Fitting a minibinder to a strand edge on an extradiol dioxygenase

The surface this binder covers is the edge of a beta sheet on an extradiol dioxygenase from Streptomyces, together with an adjoining turn and a nearby loop. It mixes acidic, greasy and aromatic side chains. The binder, 68 residues long, lays its first strand along that edge and brings a helix alongside. Every structure and binding change here is a computer prediction, and none has been observed in an experiment.

The target sequence: MTDGASGVPTIYPTILYDDAKAAIRTLTQGLGFTEEAVYEGENGSVLHAELSCGNGRVMLGSRGREGLFAQAMTGSGPAGVYVVVDEVDEHCARAKEFGVEILMEPTDQDYGSRDYMARDAEGNVWSFGTYAPGSG

The starting binder: RYVVRVTRGDYVVYITQYEEDGKDKYLAEVYKNDDLVFSYEEDREFKDEEEALRAAMAFMEELMKANR

Computed backbone of the complex, before any changes:
Amino acid sequence: MTDGASGVPTIYPTILYDDAKAAIRTLTQGLGFTEEAVYEGENGSVLHAELSCGNGRVMLGSRGREGLFAQAMTGSGPAGVYVVVDEVDEHCARAKEFGVEILMEPTDQDYGSRDYMARDAEGNVWSFGTYAPGSG
Amino acid sequence: RYVVRVTRGDYVVYITQYEEDGKDKYLAEVYKNDDLVFSYEEDREFKDEEEALRAAMAFMEELMKANR
């Protein structure tokens, strides 16, 4: 029985992009992620990248590569990802400054969270809020 | 020109392909903060870029453990 490693997530969203380098710029410069690792091939393709926020991490790469995962993702729609952040209003202001599409301005929700919602250039939806699932 | 470039923290790894006597060969280099800290010898023949990358990444990880 594995009791999960402390401080190490076991779920990692994985997203493919037509323009993964642009996605990395948007996620890091506009949406507050930190670049942890980028594996880059010829012609600027992103073979694999890992970006972090707090103790969480998302993975991404270029669409159209060979391999079972890329094949399996053919025809899949955009992702939706929720990210816990402390400074929601400031986070949103940074996203706006970068030019990210805001779907919902920072708003207090019935379930005790202040959230905003953004869409990246390839249609993935990113929600940022103060509610930490499992916290009560 | 590299065929693989990996950026992780202060480290950058380059895998460069070159041709010698009609055969592909691979050079692996590890940089920390723009300083070259390791290079495999040009004469070492990696069978493909994946092998070269694996060796360079293993070296980089050892440097990260040593906090270098």
């Amino acid at each position: 029985m594995t009791d999960g490693a402390s401080g190490v997530p076991t779920i990692y969203p994985t997203i493919l992009y037509d323009d993964a380098k642009a996605a990395i710029r948007t996620l890091t410069q506009g949406l507050g992620f930190t670049e942890e690792a980028v594996y880059e091939g010829e012609n600027g393709s992103v073979l694999h990248a890992e970006l972090s926020c707090g103790n969480g991490r998302v993975m991404l790469g270029s669409r159209g590569r060979e391999g079972l995962f890329a094949q399996a993702m053919t025809g899949s729609g955009p992702a939706g990802v929720y990210v816990v952040v402390d400074e929601v209003d400031e986070h949103c202001a940074r996203a706006k400054e970068f030019g990210v599409e805001i779907l919902m301005e920072p708003t207090d929700q019935d379930y005790g969270s202040r959230d905003y919602m953004a869409r990246d250039a390839e249609g993935n939806v990113w929600s940022f809020g103060t509610y930490a699932p499992g916290s009560g | 020109r590299y065929v693989v470039r990996v950026t992780r923290g202060d480290y950058v790894v380059y895998i460069t392909q070159y041709e010698e006597d009609g055969k592909d060969k691979y050079l692996a280099e590890v940089y920390k903060n723009d300083d070259l800290v390791f290079s495999y010898e040009e004469d070492r023949e990696f069978k493909d870029e994946e092998e070269a990358l694996r060796a360079a990444m293993a070296f980089m990880e050892e440097l990260m453990k040593a906090n270098r």

Each mutant is made from the running best and compared with it. At the outset, binder R5 and T7 form backbone hydrogen bonds with target E40 and V38, while binder V6 and M57 rest against target Y39.

What does V6W do to the binder valine that lies against target Y39? The modelled interaction gets weaker. The tryptophan meets target A37 instead, and the binder slides, losing the backbone bonds from R5 and T7 while V3 takes over the one to target E40. The large ring probably cannot fit where valine sat.

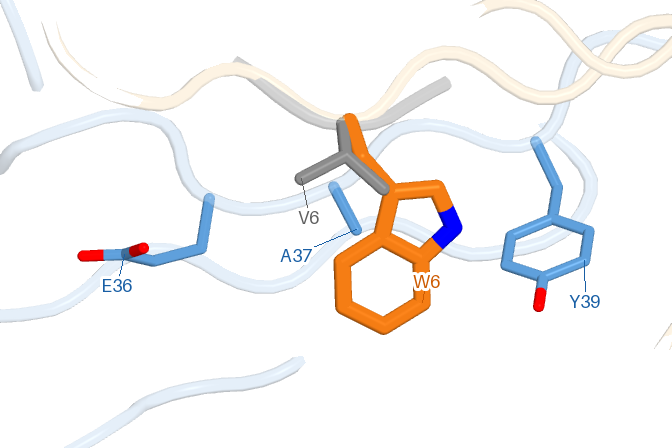
V6W near target E36, A37 and Y39, with the old binder laid onto the new pose, the old side chain gray, the new one orange and target residues blue. Dashes in these pictures mark polar contacts in a single prediction; only those that persist from model to model count as bonds in the text.

How does the binder take Y2D with T7E? Its Y2 hydrogen-bonds to target E40, and T7 pairs with the backbone of target V38. The calculation strongly disfavors the mutant and finds no reliable placement for it. Added negative charge may be repelled by this glutamate-rich edge, though neither substitution is tested alone.

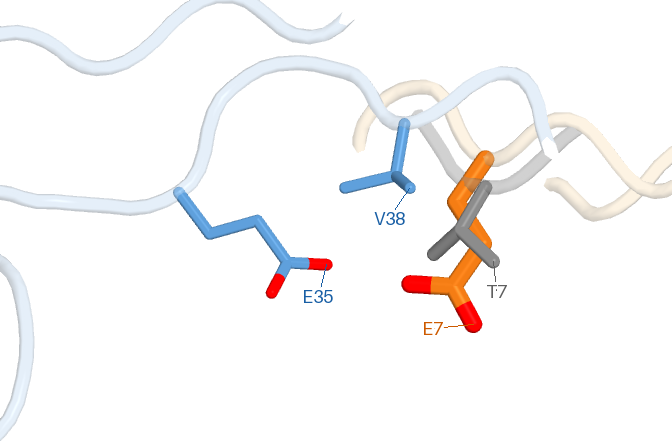
T7E near target E35 and V38, with the mutant laid onto the earlier pose.

What about V6D with L53E? Binder V6 touches target Y39, while L53, on the helix, has no consistent partner. The predicted effect is strongly negative, and the binder's position becomes uncertain. Carboxylates are costly to bury against an aromatic ring, which may explain it, but the blame cannot be divided.

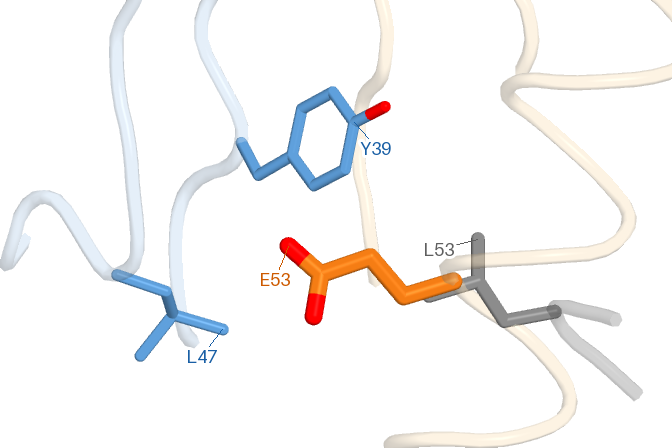
L53E near target Y39 and L47.

What happens with V3N, where the binder's valine leans on target E42? The modelled interaction is essentially unchanged. The asparagine hydrogen-bonds to E42, backbone included, and binder L53 reaches target Y39. Polar groups here may simply be swapping bonds to water for bonds to the target.

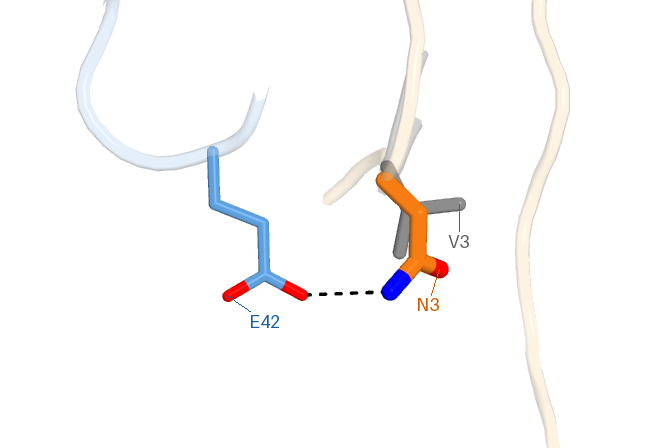
V3N beside target E42.

Where do R5Y and V6F lead? Binder R5 holds target E40 by both backbone and salt bridge, and V6 sits on target Y39. The modelled interaction gets much weaker, with no dependable pose. The lost salt bridge could matter, as could crowding at position 6, which would echo the tryptophan result.

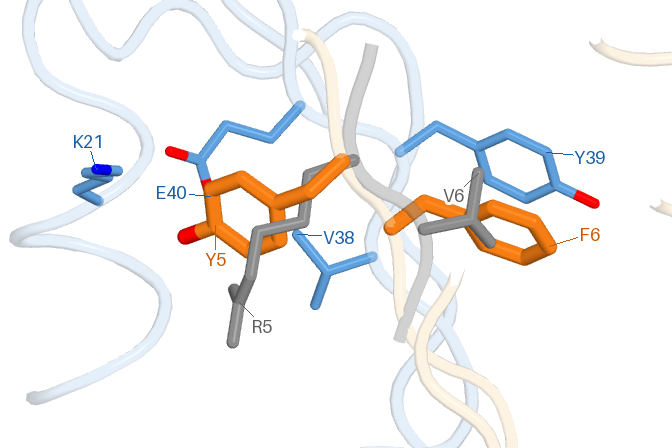
R5Y and V6F near target V38, Y39 and E40, with the mutant laid onto the earlier pose.

And if R5Y comes with V3R, changing the binder residues that touch target E40 and E42, respectively? The predicted effect is neutral, although the binder docks differently. R3 takes over the backbone bond and salt bridge to E40, while Y5 pairs with target V38 and lies against E35 and E40. The new arginine seems to stand in for the old one, and the starting design remains the running best.

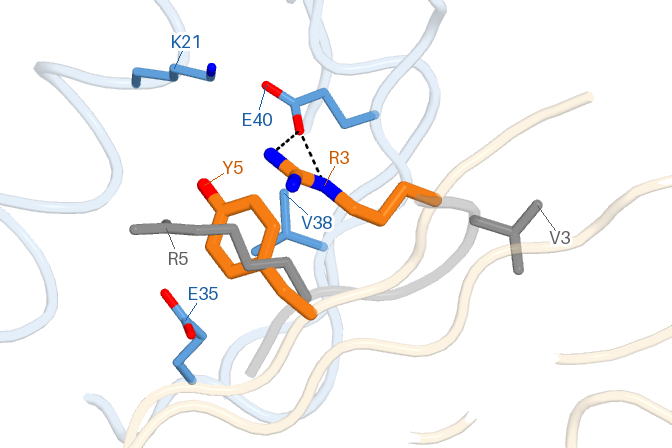
R5Y and V3R near target E35, V38 and E40, with the old binder laid onto the new pose.

What does V6I make of the binder's contact with target Y39? The calculation strongly favors it, and it becomes the running best. Isoleucine keeps that contact, while binder V4 now reaches target Y39 and L47, and binder E49 reaches L47. Like valine, isoleucine is beta-branched and suits a strand. Its extra carbon plausibly fills space that valine leaves open, without the bulk of a ring.

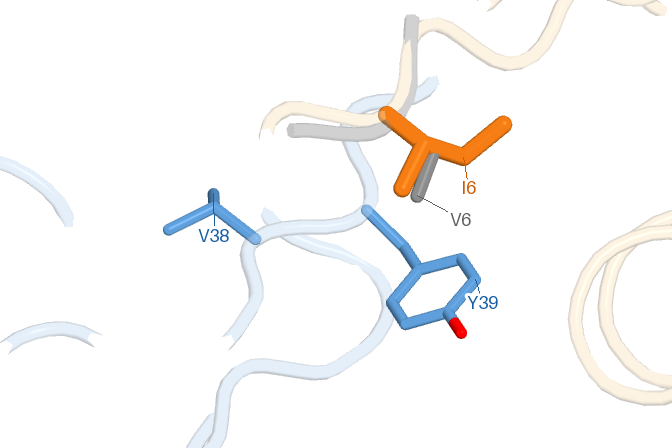
V6I beside target V38 and Y39.

How does L53Y fare, now that this binder leucine nestles among target Y39, L47 and H48? The predicted effect is strongly negative. The tyrosine finds no lasting partner and the binder shifts, pulling I6 off Y39 and V4 off L47 and changing the strand pairing. The space seems to suit a leucine better than a long, rigid ring.

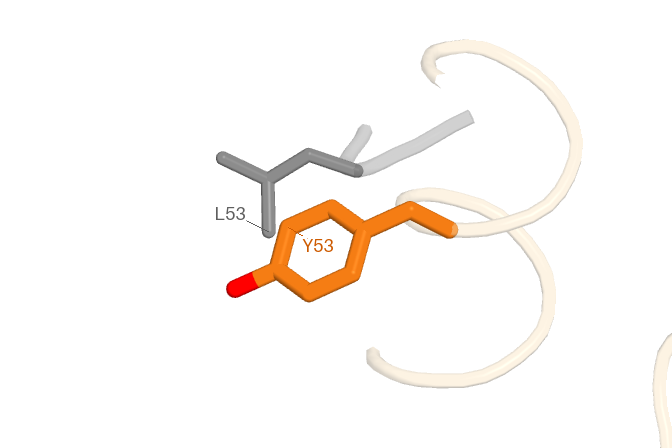
L53Y with the old binder laid onto the new pose and no target residue close enough to draw.

What comes of V3S, at the binder valine next to target E42? The calculation is indifferent. Serine hydrogen-bonds to E42, and, as with asparagine, trading a greasy contact for a polar one seems to come out even.

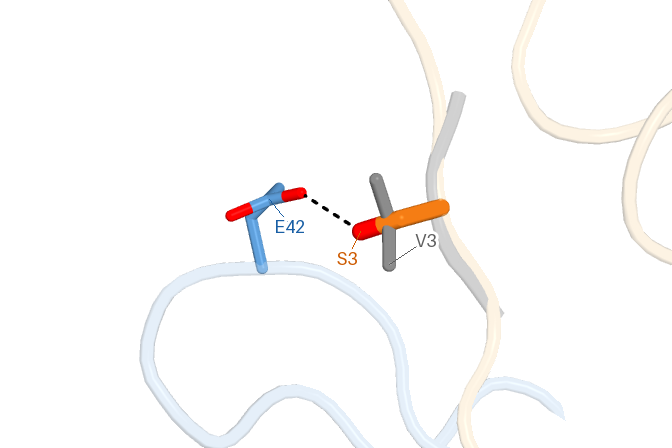
V3S beside target E42.

What do L53I and M57R do to the helix? Both binder residues touch target Y39 and H48, and L53 also touches L47. The modelled interaction gets much weaker. I53 keeps only L47, while R57 retains the methionine's contacts and adds a salt bridge to target E50. The binder's own E50 leaves target R65 for the backbone of target L68. Poorer packing at 53 or a charge at 57 could be responsible.

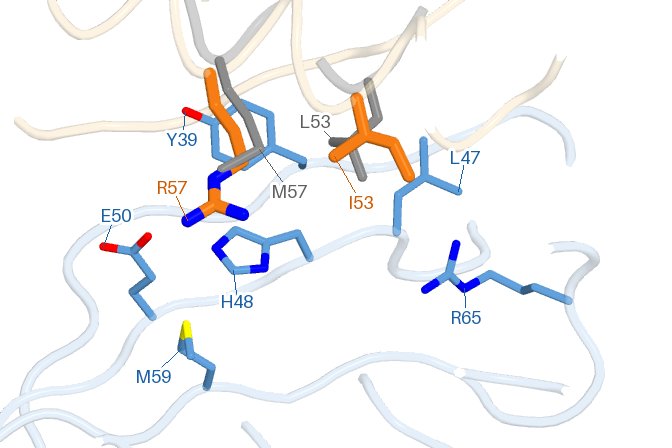
M57R and L53I near target Y39, L47, H48, E50 and R65.

How does R8E play out, where the binder's arginine rests on target A37? It is strongly disfavored by the calculation. The glutamate loses A37 and only grazes target E36. With target E35 and E36 both just along the strand, charge repulsion is a likely cause.

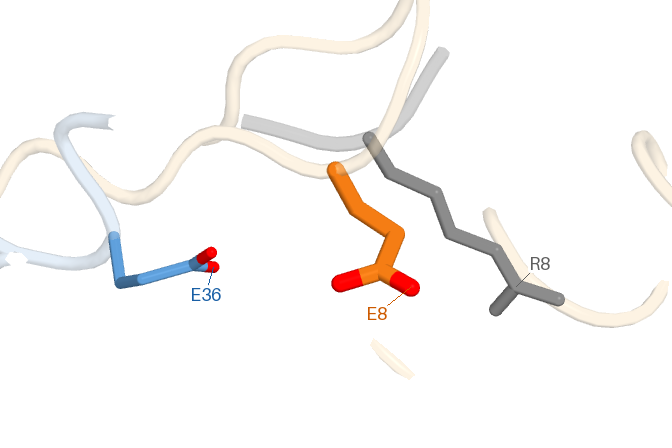
R8E near target E36, with the old binder laid onto the new pose.

Does Y11F matter, at a residue on the binder's second strand with no regular target contact? The modelled interaction holds level. Phenylalanine also stays clear of the target, so the missing hydroxyl probably has no role there.

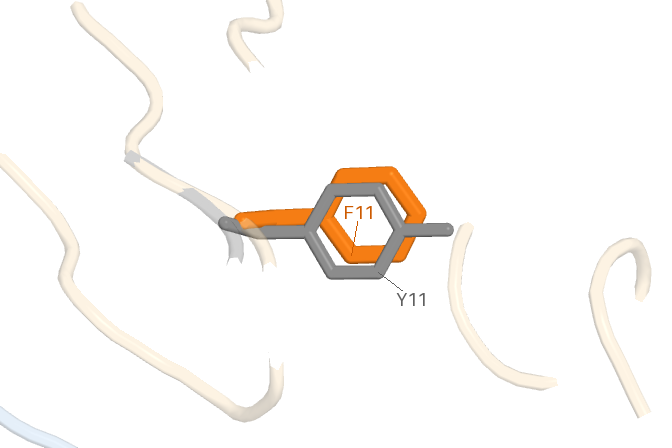
Y11F, with no target residue close enough to draw.

What follows from R5K with A55F? Binder R5 has its backbone bond and salt bridge to target E40, and A55, on the helix, has no settled contact. The predicted effect is positive, and both substitutions join the running best. K5 keeps the backbone bond and lies against E40 without the salt bridge, and binder Y2 gains contact with target E42. F55 does not engage the target. These contacts do not clearly explain the gain, and neither substitution can be credited alone.

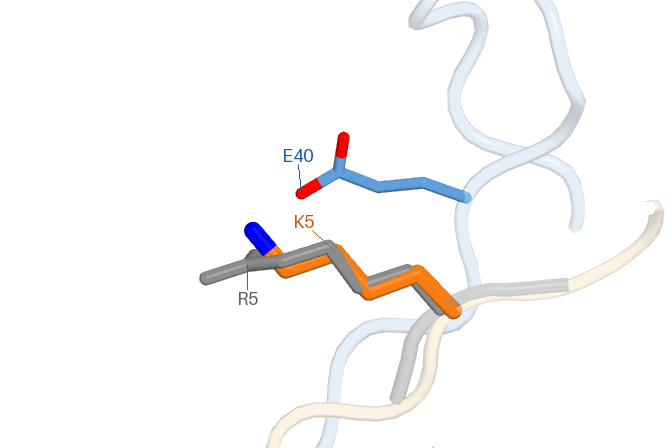
R5K beside target E40.

What does R8K change at the binder's contact with target A37? Very little, by the calculation. Lysine keeps the contact. Set beside the glutamate result, this suggests that either long, positive side chain will serve.

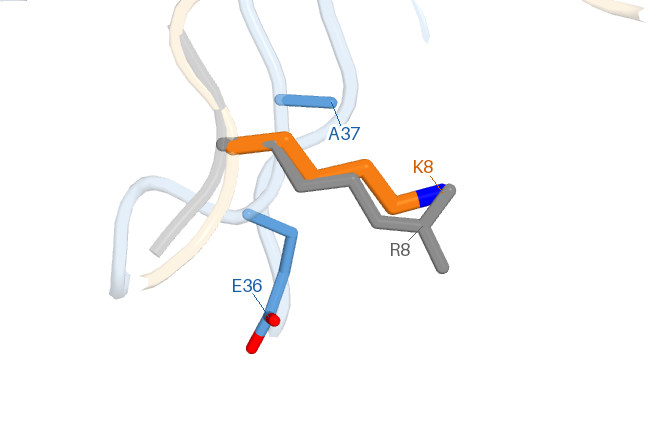
R8K beside target E36 and A37.

How about R1A with E49Y? Binder R1 lies against target E42 and hydrogen-bonds to its backbone, while binder E49 touches target L47 and forms a salt bridge with R65. The modelled interaction gets weaker. A1 only brushes E42, and binder Y2 loses it too. Y49 touches target G41 and L47 but cannot form the salt bridge. Either set of losses could account for the decline.

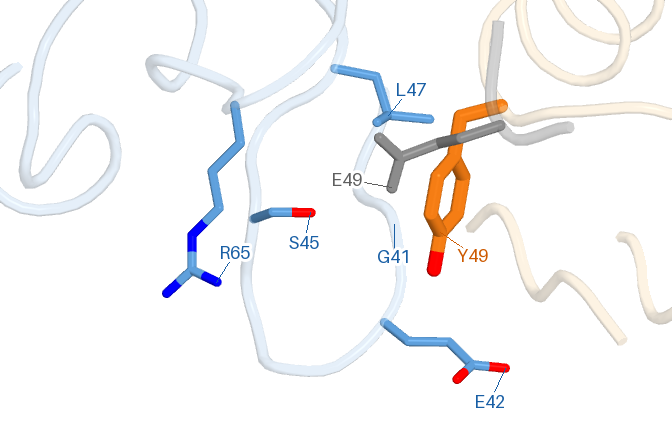
E49Y near target G41, L47 and R65.

Does V3S behave differently now that binder V3 only skims target E40, G41, E42 and L47? The predicted effect is again neutral. S3 makes a backbone hydrogen bond with E42, while binder Y2 lets go of E42 and M57 of target H48. The gain and losses may cancel.

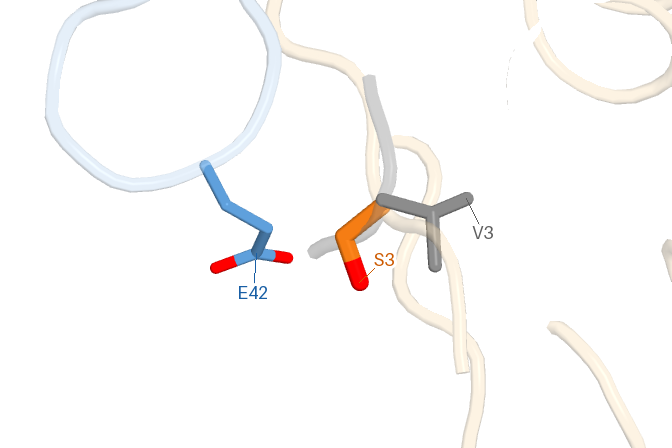
V3S next to target E42.

What does E50D do to the binder glutamate that pairs with target R65? The modelled interaction stays about the same. Aspartate keeps the salt bridge, perhaps because the flexible arginine can accommodate a shorter partner.

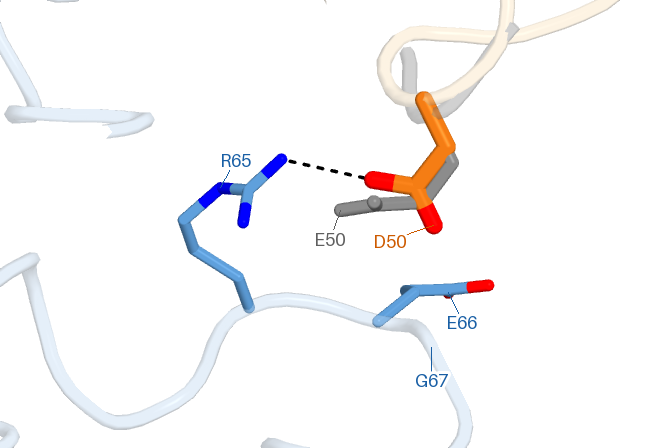
E50D near target R65, E66 and G67.

What is the effect of K5S with E49R? Binder K5 pairs with and lies against target E40, and binder E49 contacts target L47 and R65. The calculation strongly disfavors the mutant and cannot place it with confidence. An arginine facing R65 would turn attraction into repulsion, and serine offers E40 little side chain, so either may contribute.

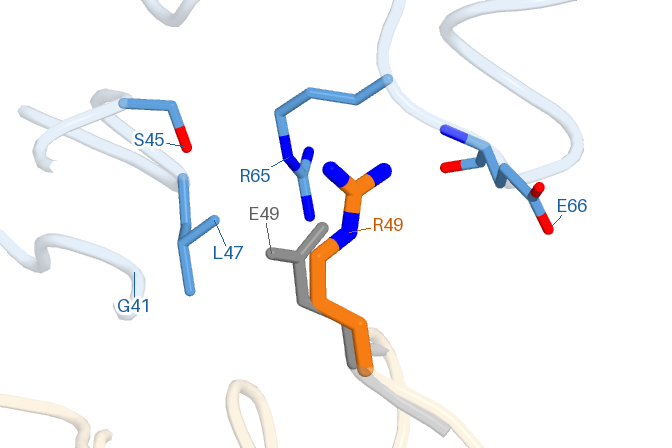
E49R near target L47, R65 and E66, with the mutant laid onto the earlier pose.

What happens when V3S and R8K are combined, at the binder's light contact around target E42 and its contact with A37? The predicted effect is neutral, as it is for each alone. S3 hydrogen-bonds to E42, K8 stays on A37, and binder Y2 loses E42. Both positions seem to tolerate these swaps.

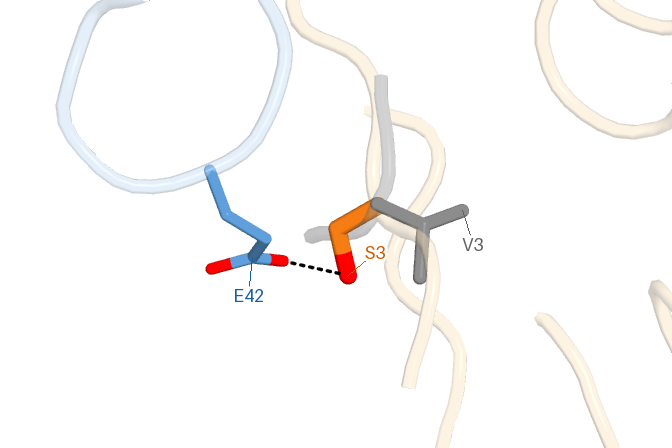
V3S alongside target E42.

The best design overall carries V6I, R5K and A55F. The calculation favors it strongly over the start and is confident of its interface.

The final binder: RYVVKITRGDYVVYITQYEEDGKDKYLAEVYKNDDLVFSYEEDREFKDEEEALRFAMAFMEELMKANR

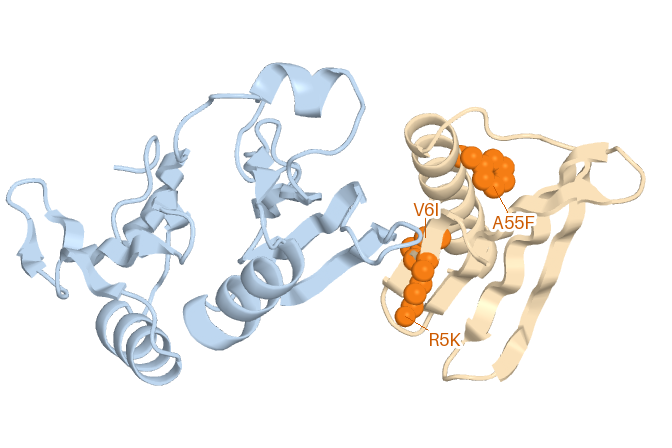
The whole final complex, with the target pale blue, the binder pale orange and the side chains that differ from the start as orange spheres.

For this target, the predictions favor a strand whose positions 5 and 7 pair with the backbone of target E40 and V38, plus a snug hydrophobic cover over target Y39. Binder V4, I6, L53, A56, M57 and M60 supply that cover, with V4 and L53 also reaching target L47. Isoleucine does best of the residues tried at 6, and leucine at 53. Large rings at those positions are disfavored, as are the paired substitutions that put charges into this patch.

Around that core, the predictions favor complementary charge: arginine or lysine at binder positions 5 and 8 along the acidic strand, R1 by target E42, and acids at 49 and 50 facing target R65. The evidence is clearest at 8, since 1, 5 and 49 change only alongside other positions. Position 3 accepts small polar residues with no predicted gain. The things to avoid are acids on the pairing strand, a positive charge opposite R65, and bulk that pushes the strand out of register.